# A minibinder on the strands of the ATP synthase epsilon chain

The starting design is a 94-residue minibinder that lays helices 3 and 4 across strands and adjoining loops of its target, the chloroplastic ATP synthase epsilon chain from Bryopsidales.

Target sequence: MILNFRVITPYCVFLEDQADEILLSTNTGQIGILSKHAPLITSLDVGVFFFRMKSNNWNSIAIMGGFAIVKNDNIIILANEAESFDTIDLQEAKLDFENAKQKFIEATNIKQRVSANFELKRAKARYEVKISK

Starting binder: DALEELDEIDASDDLAELVEGYLALLKRLQRRPRRRLRGRDRRNFDEWFDFLMEIAREIIRAFKGGEGDEEELRRMKDQLRQRVAFLIRKFAAR

The predicted pose of the binder on its target:
């Protein structure tokens, strides 16, 4: 049984592919989607979107929040931003992640903490995409 | 102007009424730029708006039906608002 999915940003269709299994990063945890999943619309957290055919290793992309629409074995991801393995530089992602951690530690007010938390999640997702292959 | 309208919509205490305002605004934002698009660009633009409108309708339906977690519905509303504000900035400057 095959899932069809598209990752759509405000600018383009970022990725269109097939999978047996998809993992979504939501604000309450990770959700697995298999064939014949009940209809679902949910918000997505900043994190990693995983997909694969059953016998294969996981493929991953970084998603900077958005929505998932699951219906009739079709999945639409409306991503605010998306980044693929190939476009992320490992050394840059590692440095960005370390810098974001430091900024999070240094945040002193609510506005700085919210911004630093978003940047930390973003940097972590980008780094996780590079190290998960 | 359109950002002021967004702020006026945000003033509602009723989640369904608020999101219905977003839905109406999305329909208006779609009309003008759509006329200038052709082929693949127009199809992508229409599909993008169709999905956002579907999300808006689902939030309204779930809230009116007493379904789901209200906190989750409000998180979805906040993300929808961010996307609407982005579209206003992108298209209302024309």
């Amino acid at each position: 049984m095959i899932l069809n999915f598209r990752v759509i940003t405000p600018y383009c269709v970022f990725l269109e592919d097939q999978a047996d299994e998809i993992l979504l990063s939501t604000n309450t945890g990770q959700i697995g989607i298999l064939s014949k999943h009940a209809p679902l619309i949910t918000s997505l957290d900043v994190g990693v979107f995983f997909f694969r055919m059953k016998s294969n290793n996981w493929n991953s992309i970084a998603i900077m929040g958005g929505f998932a629409i699951v219906k009739n074995d079709n999945i639409i991801i409306l991503a605010n931003e998306a980044e693929s393995f190939d476009t992320i530089d490992l050394q840059e992602a590692k440095l960005d992640f370390e810098n974001a951690k430091q900024k999070f530690i240094e945040a002193t007010n609510i506005k700085q903490r919210v911004s630093a938390n978003f940047e930390l999640k973003r940097a972590k997702a980008r780094y996780e995409v590079k190290i998960s292959k | 102007d359109a950002l002021e309208e967004l702020d006026e919509i945000d003033a509602s205490d009723d989640l369904a009424e608020l999101v219905e305002g977003y839905l109406a605004l999305l329909k208006r934002l779609q009309r003008r730029p759509r006329r200038r698009l052709r082929g693949r660009d127009r199809r992508n633009f229409d599909e993008w708006f169709d999905f956002l409108m579907e999300i808006a309708r689902e939030i309204i339906r779930a809230f009116k039906g007493g379904e789901g977690d209200e906190e989750e519905l409000r998180r979805m509303k906040d993300q929808l608002r961010q996307r609407v504000a982005f579209l206003i900035r992108k298209f209302a400057a024309r």

All structures and binding outcomes here come from computation, and none has been measured.

From helix 3, W48, F51 and I55 cover a largely nonpolar target surface that includes I8, P10, F67, I69 and L78, while E47 forms a salt bridge with target R6. From helix 4, M76 rests on target I41 and F67, and Q79 hydrogen-bonds to the target backbone at L44 and G66. Each round alters the running best, initially this design.

## Helix 4 along target I41 and F67

Round 1 pairs E54M with M76D, and the predicted effect on binding is unfavorable. Binder M54 gains packing on target I69, but D76 only grazes target S43 and F67. A short, charged side chain is probably a poor cover for the nonpolar patch under methionine, though the two changes are not separated.

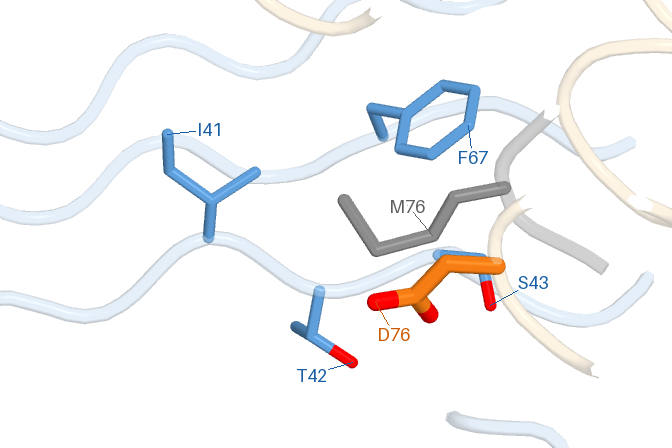
M76D beside target I41, T42, S43 and F67, with the old side chain gray, the new one orange and target residues blue. Here and below, any dashes link polar atoms that lie close in one sampled model; the description keeps to bonds found in a majority of the models.

In silico, round 2's M76K should lower affinity. Lysine has a long carbon chain, yet it scarcely reaches target I41 and F67. This single change suggests that the patch prefers an uncharged partner, and that length alone is insufficient.

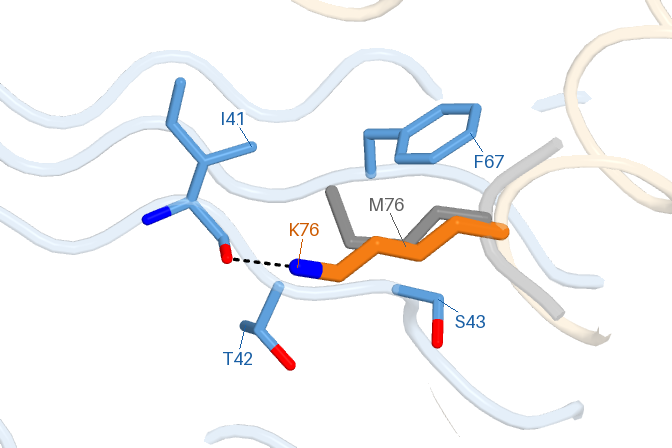
M76K beside target I41, T42, S43 and F67.

With L80A in round 3, predicted affinity falls far below the running best. Binder L80 only brushes target F67, yet the variant has no reliable placement on the target. That slight contact does not explain the loss; leucine may help support the binder's own helices.

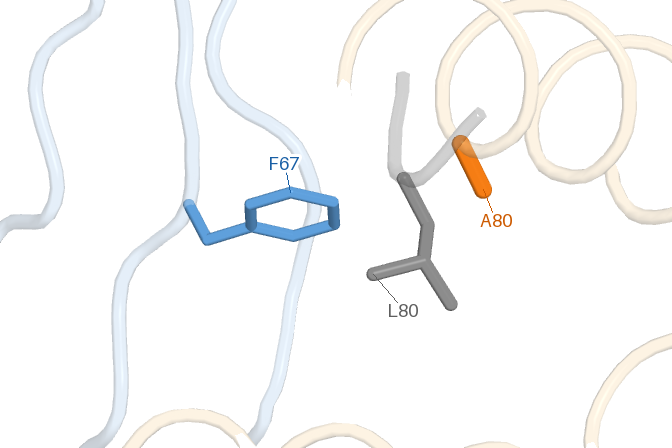
L80A, laid onto the earlier design's pose, beside target F67.

Should the binder carry E72Q, as in round 4, its affinity is expected to hold about steady. The hydrogen bond moves from target S43 to T42, suggesting that an amide serves as well as an acid here. The starting design remains the running best.

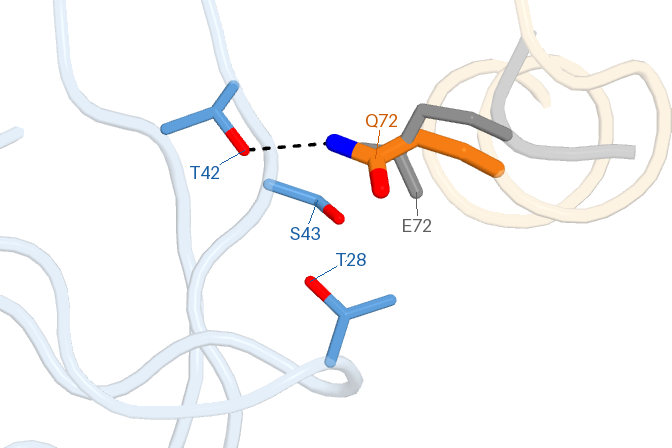
E72Q beside target T28, T42 and S43.

## The target's loops and the backbone at G66

Round 5 brings D41R, and the prediction is enhanced binding. Binder D41 has no lasting target contact, and arginine just reaches target Y11. Elsewhere, binder F45 gains packing on target P10 and W48 on L78, although W48 loses its hydrogen bond to the target T9 backbone. The benefit may therefore be indirect. D41R joins the running best.

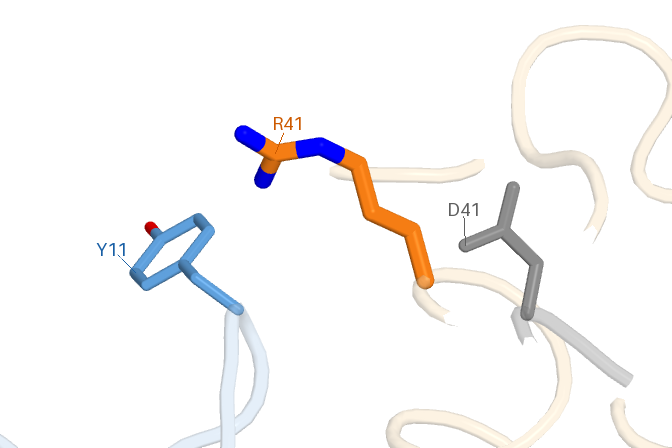
D41R beside target Y11.

Round 6 combines L52A and Q79E, with a strongly unfavorable predicted effect. Binder residue 52 loses its packing on target F67. E79 keeps the hydrogen bond to the target G66 backbone but loses the one to L44, plausibly because a carboxylate cannot donate hydrogen bonds as an amide does. Either change could be responsible.

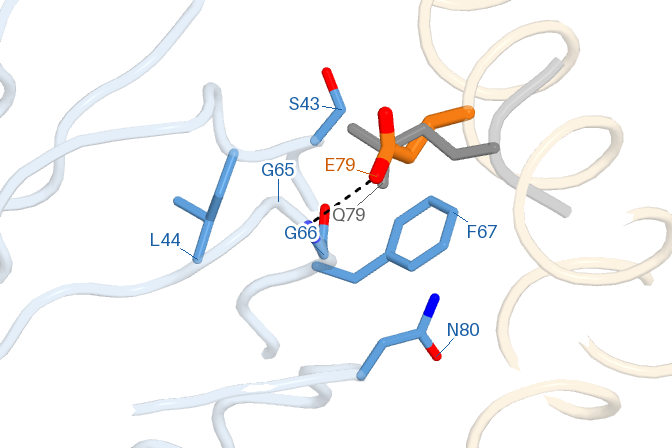
Q79E beside target S43, L44, G65, G66, F67 and N80.

In silico, L80F in round 7 should weaken binding. The ring makes no more contact with target F67 than leucine does, and binder F45 leaves target P10. Together with the alanine result, this suggests that position 80 needs leucine's particular size and shape.

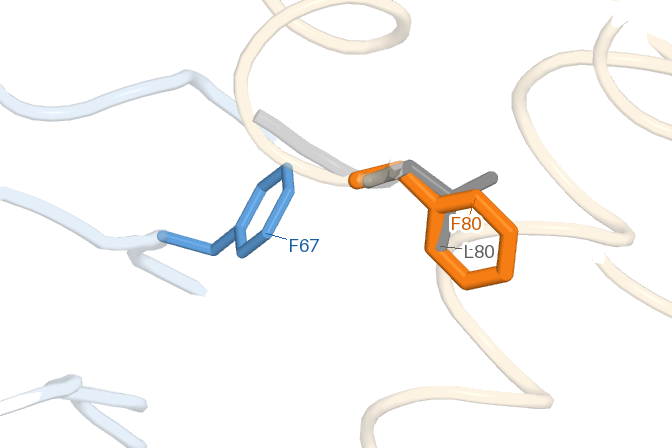
L80F beside target F67.

Round 8's R83E leaves predicted affinity about level with the running best. Both side chains hydrogen-bond to target N80, whose neutral amide can partner a donor or an acceptor, perhaps explaining the tolerance of reversed charge. The running best keeps R83.

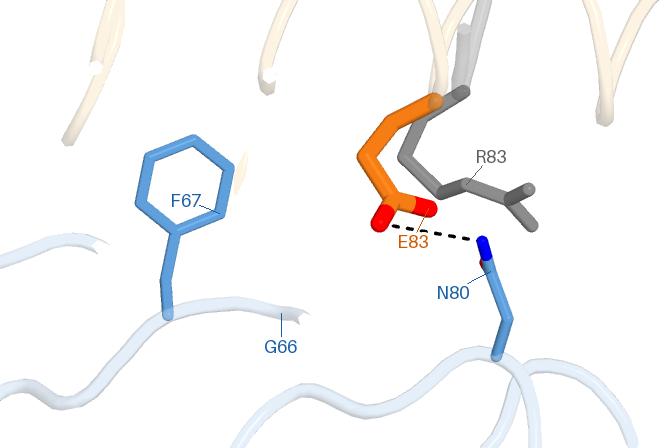
R83E beside target G66, F67 and N80.

Should the binder carry Q79L and L80F, as in round 9, its affinity is predicted to fall steeply. Both new residues pack on target F67, but leucine cannot make glutamine's hydrogen bonds to the target backbone. L80F alone costs less, which points to those bonds as the likely additional loss.

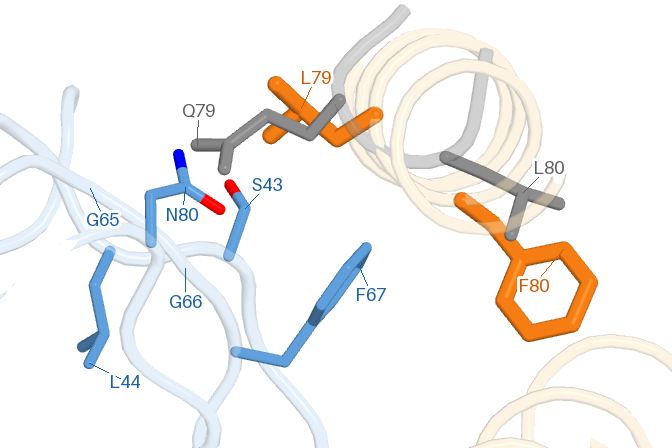
Q79L and L80F beside target S43, L44, G65, G66, F67 and N80.

Round 10 joins R75L to M76D, and the prediction is greatly reduced binding. Before the changes, binder R75 lies against target N27, and M76 against I41, S43 and F67. The variant has no dependable pose, so its contacts are unknown. The result fits the earlier losses with charge at 76, though R75L may contribute.

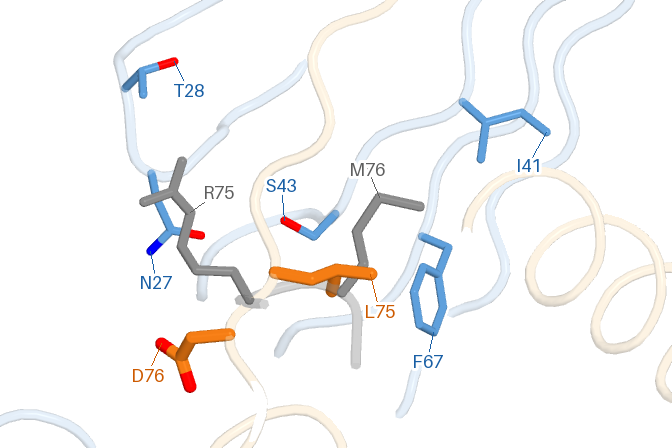
M76D and R75L, laid onto the earlier design's pose, beside target N27, T28, I41, S43 and F67.

## Helix 3 and the surface around target I8 and P10

Round 11 introduces E47D and F51Y, and the computed effect on binding is unfavorable. Binder Y51 keeps phenylalanine's contacts with target I8, I69, I76 and L78, while the shorter D47 loses the salt bridge to target R6. Insufficient reach is a plausible cause, though the added hydroxyl could also matter.

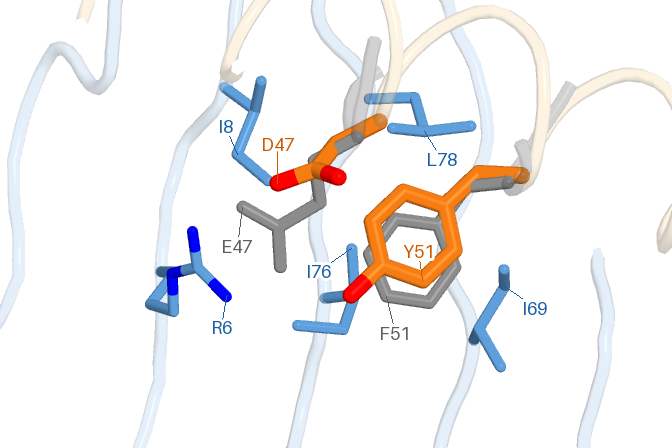
F51Y and E47D beside target R6, I8, I69, I76 and L78.

In silico, round 12's F45I and F86L should lower affinity sharply. Both binder rings pack on target P10; afterward, I45 has no stable contact and L86 only skims the proline. Aromatic faces pair well with proline, and removing both together may leave this loop poorly covered.

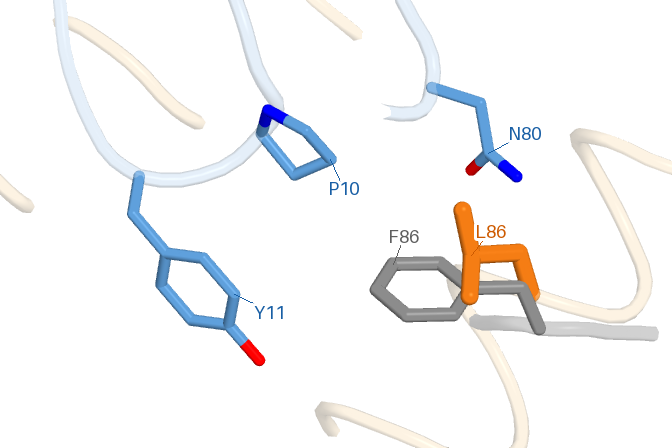
F86L beside target P10, Y11 and N80.

With W48F and F51R in round 13, predicted affinity improves over the running best. Binder F48 retains tryptophan's contacts with target I8, T9, P10 and L78, and adds A79. R51 packs on target I69, I76 and L78, presumably through its carbon chain, but leaves I8 and brings positive charge near target R6. The smaller ring may fit well enough to offset that repulsion, but neither change is tested alone. Both are carried forward.

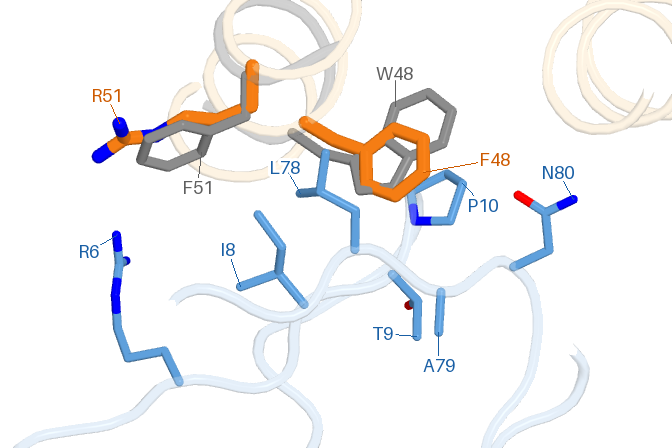
W48F and F51R beside target R6, I8, T9, P10, L78, A79 and N80.

Should the binder carry F48M and I55R, as in round 14, its affinity is expected to drop heavily. No trustworthy pose emerges. The changes remove the ring lying over target I8 and P10 and put charge where isoleucine meets target F67 and I69. Either could disrupt the nonpolar center.

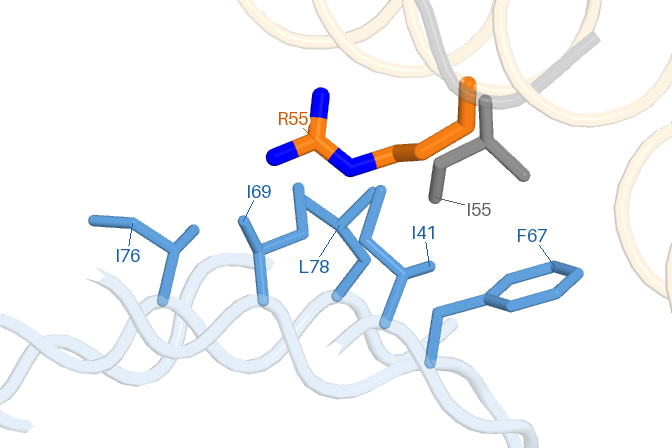
I55R, laid onto the earlier design's pose, beside target I41, F67, I69, I76 and L78.

Round 15 makes L52I, and the prediction is much weaker binding. Both isomers pack on target F67 and L78, so the contacts leave the loss unexplained. Isoleucine branches nearer the backbone and may sit less comfortably in this helix.

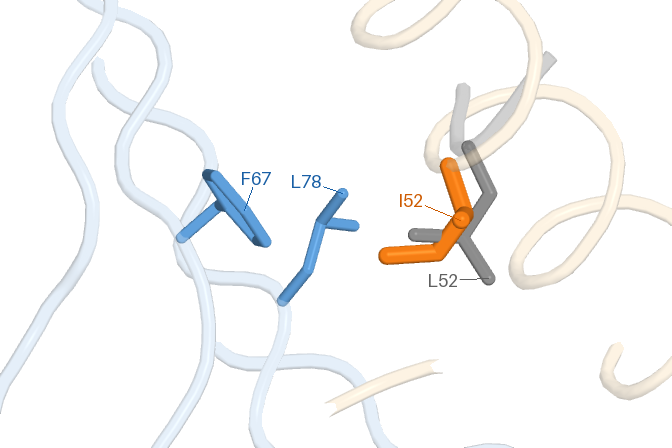
L52I beside target F67 and L78.

## Helix 4 from end to end

Round 16 combines E71A with F86L, and the predicted effect is favorable. Binder residue 71 makes no lasting target contact in either form, and L86 packs on target N80 as F86 does in the running best. Binder L80 gains packing on target F67, and R83 a hydrogen bond to N80. F86L also appears in round 12, so its effect may depend on its surroundings, or the accompanying changes may dominate. Both changes enter the running best.

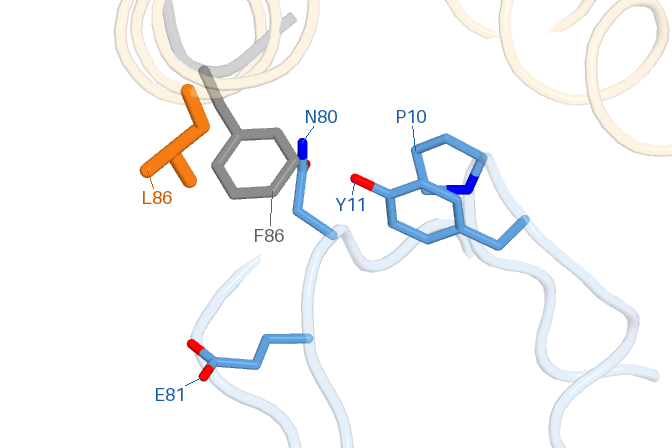
F86L beside target P10, Y11, N80 and E81.

In silico, round 17's E54G and Q79M should cut affinity severely. Binder G54 gives up a marginal contact with target I69, and glycine may loosen the helix. M79 retains only packing on target S43, losing the backbone hydrogen bonds to L44 and G66. This again suggests a need for glutamine's amide, although the changes are not separated.

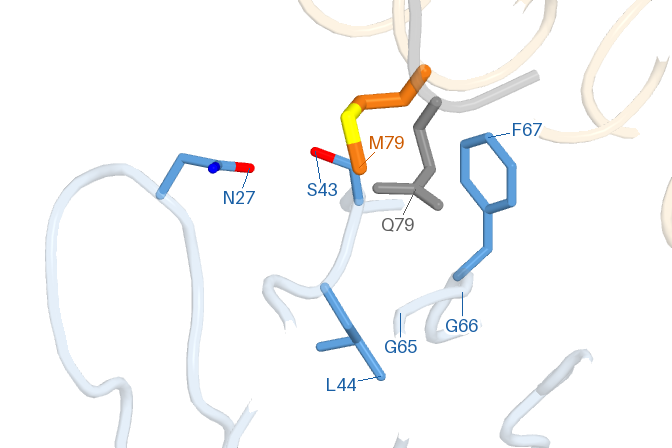
Q79M beside target N27, S43, L44, G65, G66 and F67.

## What the target asks of a binder

The best design overall comes from round 16 and carries D41R, W48F, F51R, E71A and F86L. Its predicted binding is far better than the start's, and its interface is modelled with confidence.

Final binder: DALEELDEIDASDDLAELVEGYLALLKRLQRRPRRRLRGRRRRNFDEFFDRLMEIAREIIRAFKGGEGDEAELRRMKDQLRQRVALLIRKFAAR

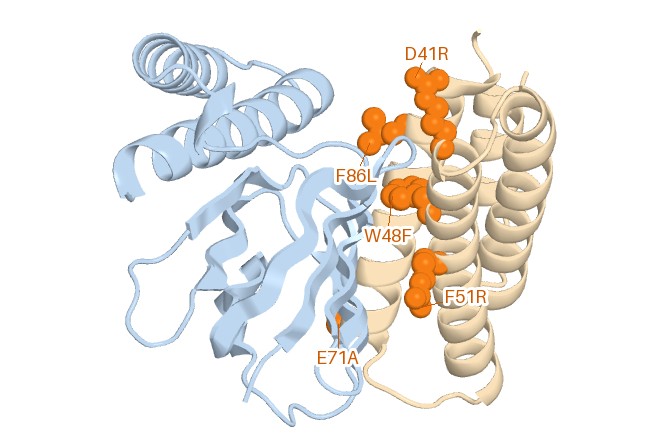
The final complex, with the target pale blue, the binder pale orange and side chains that differ from the start as orange spheres.

The predictions favor a nonpolar center: an aromatic ring at binder position 48 over target I8, P10 and L78, with binder L52, I55, M76 and L80 gathered around target F67. Around it, they favor glutamine at binder 79 for the target backbone at L44 and G66, and glutamate at binder 47 to reach target R6. Arginine suits binder 41 and is accommodated at 51 alongside F48. Binder positions 72 and 83 accept the polar alternatives tried.

The same predictions argue against charge at binder 76, replacing Q79, removing the rings at 45 and 86 together, and reshaping the leucines at 52 or 80, even when the replacement appears to keep the same contacts.